# Mutating a minibinder against a Catenovulum peptidylprolyl isomerase

The surface this binder covers, on a peptidylprolyl isomerase from an unclassified Catenovulum, is a patchwork of loops, strands and short helical stretches. It mixes hydrophobic side chains with lysines and an arginine.

Target sequence: MVLYAGAKKSTKPQYATVQHILSRNPDRIAEAQKQLEKGAKFEMLARKYSNCPSAKKGGDLGEFKRGVMVKPFENAVFNGKIGEIVGPIKTKFGYHLIKINFLR

Starting binder, 90 residues: MVDEKILKKAKELYKDIFKNDEEEIKEVIEKAKAFKDFVIEKMKEEGIEDTSREEVLKYADKYLNKAPNYYLQAGFLDEVLEELEKEEKQ

Predicted complex (target, then binder):
Amino acid sequence: MVLYAGAKKSTKPQYATVQHILSRNPDRIAEAQKQLEKGAKFEMLARKYSNCPSAKKGGDLGEFKRGVMVKPFENAVFNGKIGEIVGPIKTKFGYHLIKINFLR
Amino acid sequence: MVDEKILKKAKELYKDIFKNDEEEIKEVIEKAKAFKDFVIEKMKEEGIEDTSREEVLKYADKYLNKAPNYYLQAGFLDEVLEELEKEEKQ
């Protein structure tokens, strides 16, 4: 962290780019996690296991601002690190695996 | 007002998620329907005639980064409707 002329850089990200796998069936999420541990690509697993419409785009939810997603999802993303796959995260939509592609 | 067949199916499919909280299920369904109707209206404004469920969800992608919760809610309702259709074919 570098301070210039009294200015303080904000390090709290306000935007995230993520992919996710969503299923109401926790067994499908557990199977996706097992395949991730074996080296399967997240995008392929989203197409195979996710029930979200984003499945056909490899789970891509694009970029969204802090404050717009349901809180458990938002907290997992903005408390995580770029490149991390977090979850399972339970929301009112089901269980999520979330791949954090970018935080800014 | 929520269709009782949709509510019953949603409660069945998501019993472990909502813990039988009927009011939360109704709210999600109502918001999903409202968002679907909004998307259909925008499609009609652009002259898009095919408002099938699949095309509505496809068009909804334009609103994903502005309203991601509504995008997820539309997917929830689509799954419920698909399961009801499977039962009706039996």

Every structure here is a model, and every effect on binding is a computational call rather than a measurement. Each mutant is built on the current lead and compared with it.

## P68->E

Binder P68, in helix 4, rests against target V68 and M69. With P68->E, predicted affinity worsens sharply, and the model cannot place the binder reliably. A charge may be a poor substitute for a compact ring beside these hydrophobic residues.

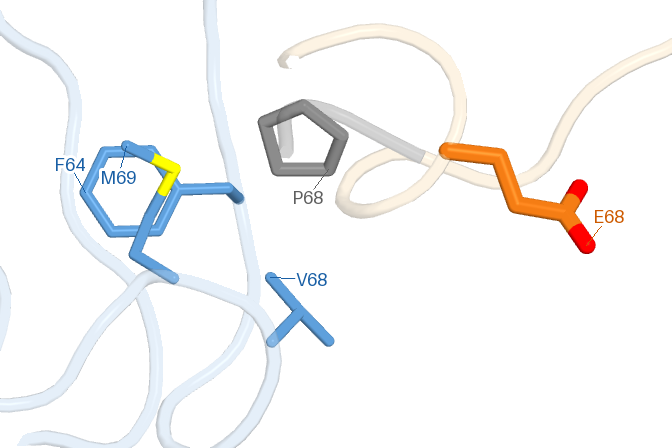
P68->E overlaid on the earlier pose near target F64, V68 and M69, with the old side chain gray, the new one orange and target residues blue. Only one of the repeated predictions is pictured each time, with dashes for its possible hydrogen bonds; the text goes by what most predictions agree on, which may be fewer bonds.

## L13->K and N69->P

Binder L13 touches target R24, while binder N69 hydrogen bonds to the backbone of target V68 and V70. Here's what the pair does: it greatly lowers predicted affinity. No dependable pose emerges. Lysine could repel the arginine, and proline cannot donate hydrogen bonds, so either may be responsible.

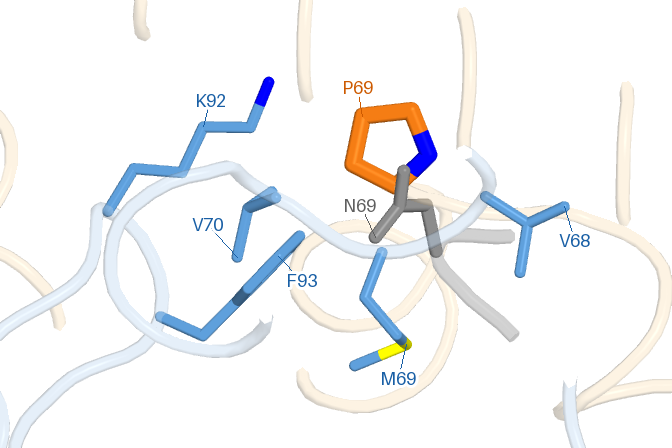
N69->P overlaid on the earlier pose near target V68, M69 and V70.

## I17->Y and L57->R

Binder I17, in a loop, lies against target K92, G94 and Y95. Binder L57 grazes target P53. These mutations make predicted binding weaker. The pose is uncertain, so contacts cannot tell us why.

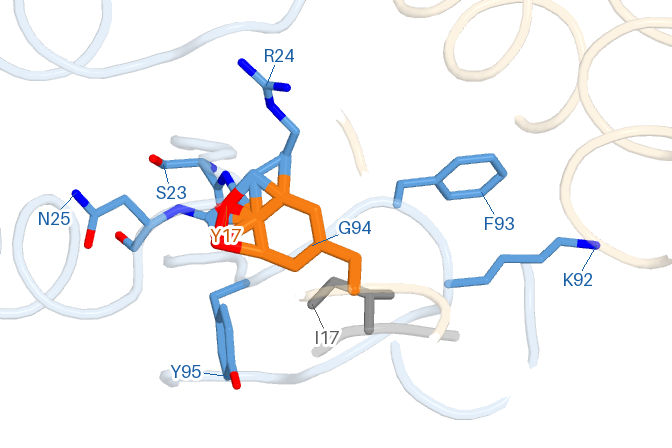
I17->Y beside target R24, K92, G94 and Y95.

## I17->W and Q73->E

This mutant changes the same loop residue along with binder Q73, which touches target F93. The predicted effect is a large improvement, and it becomes the current lead.

W17 keeps the isoleucine's partners and adds target R24 and K90, while E73 only brushes target F93. Binder Y14 also gains a hydrogen bond to target R24. A broad indole suits the long stems of lysine and arginine, though this pair cannot separate its contribution from the glutamate's.

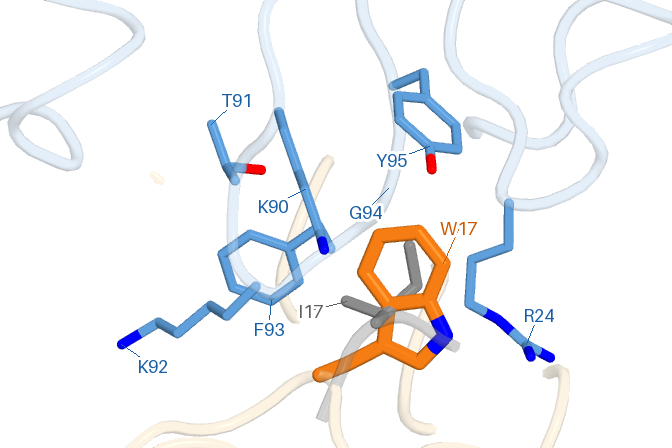
I17->W among target R24, K90, K92, G94 and Y95.

## Y71->W

Binder Y71 nestles against target P53, S54 and L61 and hydrogen bonds to target K57. With Y71->W, predicted affinity falls steeply, leaving no trustworthy pose. The site may fit tyrosine too closely to accept a larger ring system.

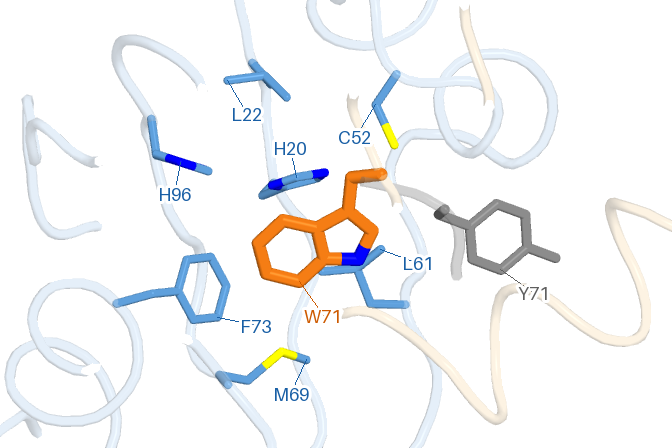
Y71->W near target H20, C52, L61 and M69.

## W17->E and D61->S

Binder W17 spans the patch around target K92, and binder D61 forms a salt bridge with target K57. Changing both lowers predicted affinity considerably.

E17 retains only target K92, and S61 loses the salt bridge. Glutamate's charge looks attractive among lysines, but it covers much less surface, which is one plausible cause.

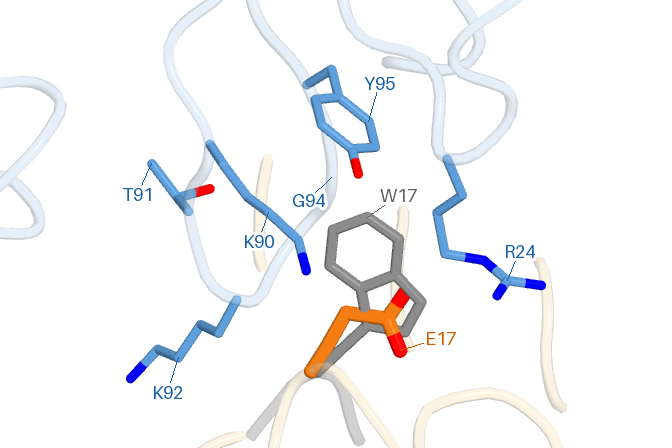
W17->E near target R24, K90, K92 and Y95.

## D61->N and L72->A

Binder D61 pairs with target K57, and binder L72 leans on target F93. These mutations make predicted binding much weaker, with no reliable pose. Alanine may leave a hydrophobic gap, although the aspartate's charge disappears at the same time.

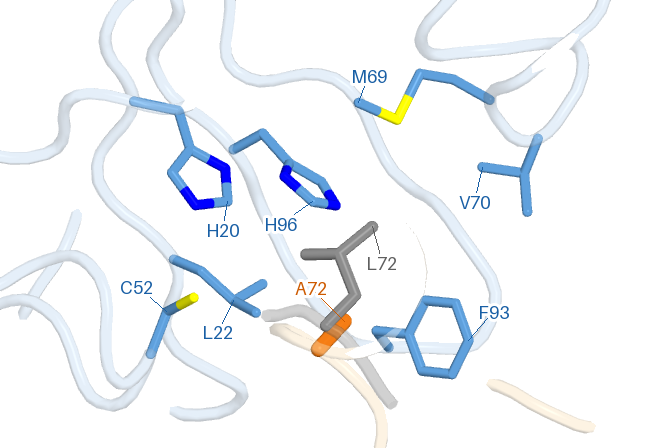
L72->A near target H20, M69 and F93.

## D61->G and L72->M

The same two positions, facing target K57 and F93, now take glycine and methionine. The predicted effect is an improvement, and both mutations join the current lead.

M72 reaches target H20 and M69 as well as F93, probably because its flexible chain extends farther than leucine. G61 makes only glancing contact with target K57. Neither mutation can claim the gain alone, but the salt bridge is evidently dispensable in this combination.

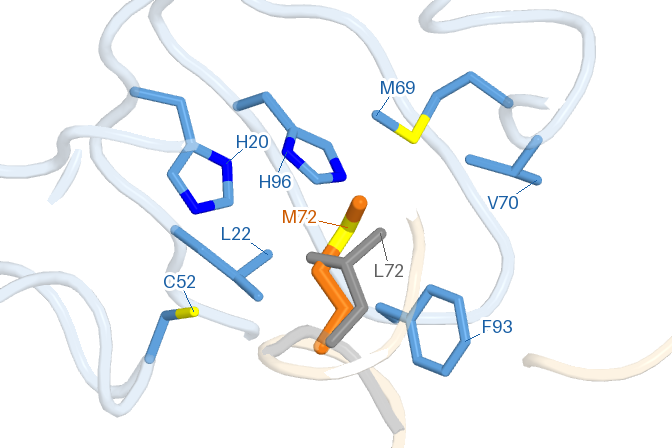
L72->M among target H20, M69, F93 and H96.

## N69->E

Binder N69 touches target M69 and hydrogen bonds to the backbone on either side of it. With N69->E, predicted affinity improves, making this the current lead.

E69 gives up those bonds and simply rests on target V68. Elsewhere, the backbone of binder G61 hydrogen bonds to target K57, and binder Y71 picks up target C52 and P53. Other contacts are lost, including a salt bridge from binder E54 to target K56. The glutamate's own contacts don't explain the gain, which may come from a subtle reseating of the binder.

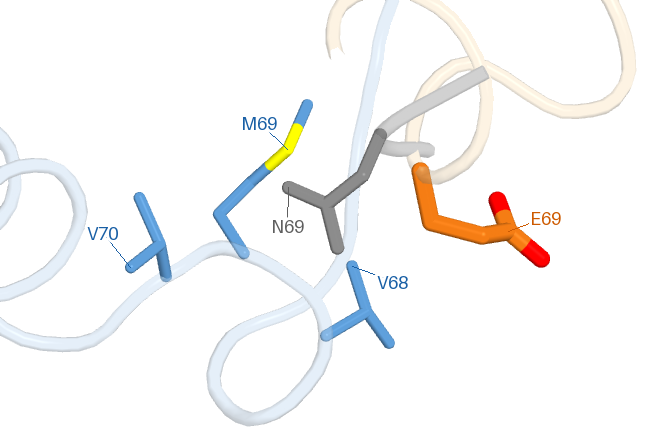
N69->E beside target V68, M69 and V70.

## L13->M and F18->M

Binder L13 now meets target R24 through a backbone hydrogen bond, and binder F18 lies against target K92. Two methionines here lower predicted affinity sharply.

M13 keeps the bond, and M18 even adds target F93. Binder G61 loses its hydrogen bond to target K57, but the contacts offer little else to explain so large a drop.

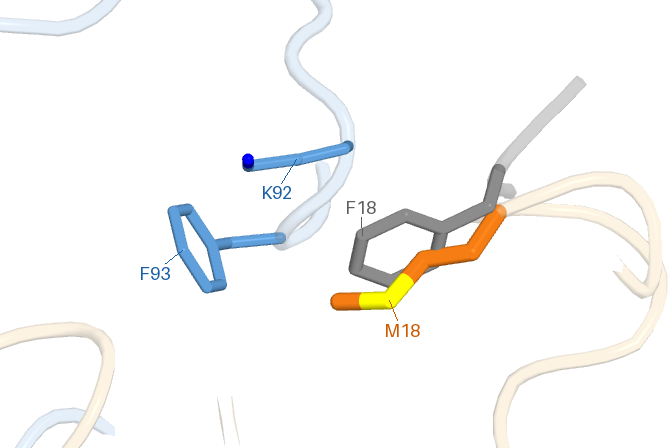
F18->M beside target K92 and F93.

## Y14->F and W17->E

Binder Y14 touches target R24 and F93, close to where binder W17 covers the basic patch. This pair makes predicted binding far weaker.

F14 keeps the tyrosine's partners, while E17 loses target K90, G94 and Y95. Suspicion falls on the glutamate, although the missing hydroxyl could also matter.

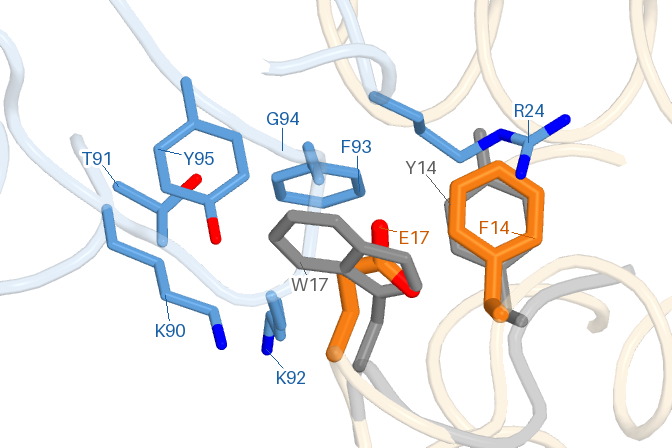
W17->E and Y14->F near target R24, K92, F93 and Y95.

## W17->M

This time binder W17, which stretches from target R24 to K90 and Y95, changes alone. The predicted effect is a large reduction in binding.

M17 keeps every partner except target R24. This isolates the tryptophan's value: hydrophobicity alone seems insufficient, and the indole's breadth and reach probably matter.

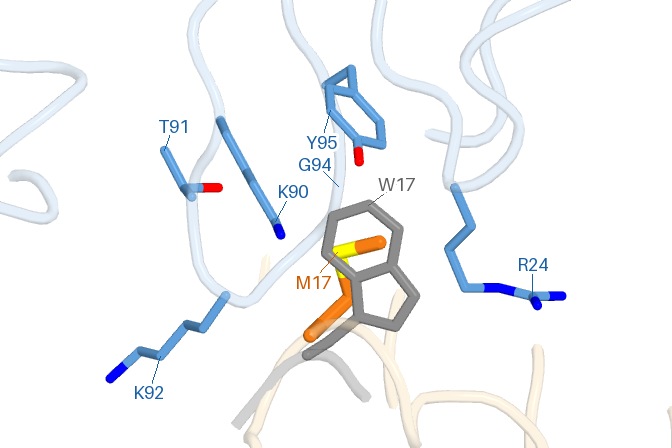
W17->M among target R24, K90, K92, G94 and Y95.

## E73->W and E79->M

Binder E73 sits against target F93, and binder E79 forms a salt bridge with target R24. With both replaced, predicted affinity worsens greatly.

The pose shifts, with W73 touching target R24 and F93, and M79 meeting target N51. The salt bridge disappears, as do the backbone hydrogen bonds from binder L13 and G61. Added bulk, lost charge or both could be responsible.

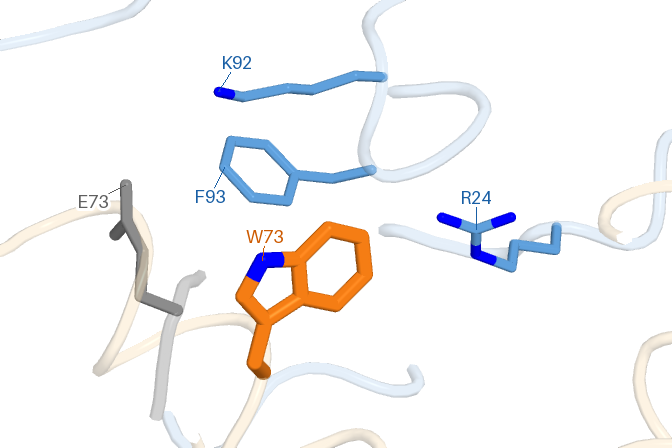
E73->W near target R24, K92 and F93.

## N65->Y and E73->V

Binder N65 skims target K57, D60, L61 and G62, while binder E73 adjoins target F93. Together these mutations lower predicted affinity steeply, and the model finds no convincing pose. Both make polar positions more hydrophobic, but their effects cannot be separated.

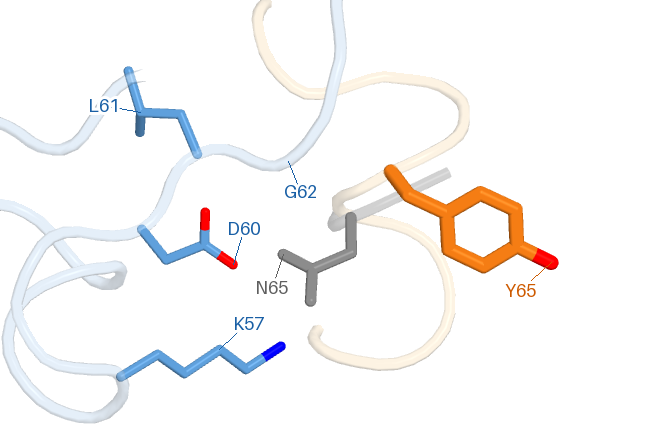
N65->Y overlaid on the earlier pose near target K57, D60, L61 and G62.

## E69->F

Binder E69 rests on target V68. E69->F makes predicted binding much weaker.

The ring moves to target V70 and F93, and the pose shifts. Binder Y14 loses target F93, and binder F18 loses target K92. The phenylalanine seems to win local contacts at the expense of the wider fit.

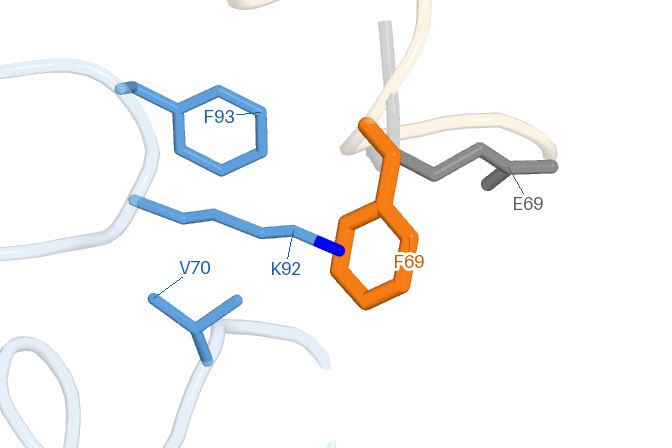
E69->F near target V70, K92 and F93, with the old binder overlaid on the new pose.

## Y71->R

Binder Y71 lies against target C52, P53, S54 and L61. The predicted effect of Y71->R is a large reduction, with no credible pose. Since tryptophan also fares badly, this largely nonpolar site appears to favor tyrosine's particular size and shape.

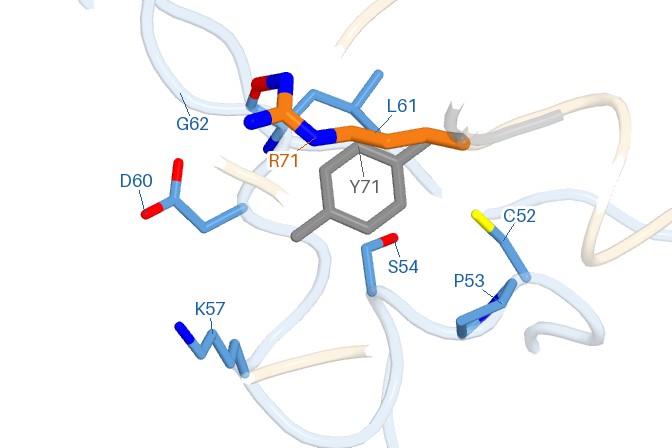
Y71->R near target C52, P53, S54 and L61.

## The final design

The best design carries I17->W, D61->G, N69->E, L72->M and Q73->E. It is predicted to bind far better than the starting binder, and its interface is modelled with confidence.

Final sequence: MVDEKILKKAKELYKDWFKNDEEEIKEVIEKAKAFKDFVIEKMKEEGIEDTSREEVLKYAGKYLNKAPEYYMEAGFLDEVLEELEKEEKQ

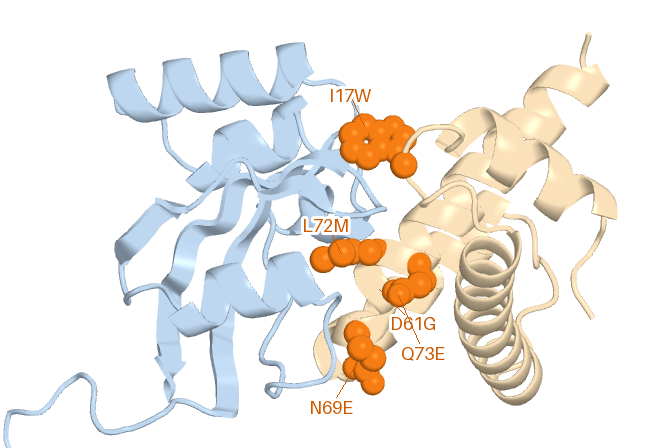
The final complex, with the target pale blue, the binder pale orange and side chains that differ from the start shown as orange spheres.

## What this target wants

The predictions favor tryptophan at binder position 17, spread across target R24, K90, K92, G94 and Y95, and tyrosine at 71, against target C52, P53, S54 and L61. Between them, binder M72 reaches target H20, F73, F93 and H96 in the final model. A long, flexible hydrophobic residue looks suitable there, though it was only tested together with G61.

Around these anchors, the favored design has glutamate at binder position 69 and keeps binder P68 beside target F64. Binder Y14 and F76 flank target F93, while binder E24 and E79 form salt bridges with target K92 and R24, respectively.

The predictions argue against methionine or glutamate at binder position 17, tryptophan or arginine at 71, glutamate at 68 and phenylalanine at 69. They also disfavor both pairs that make binder position 73 hydrophobic. An extra local contact seems to be worth little if it disturbs how the rest of the binder sits.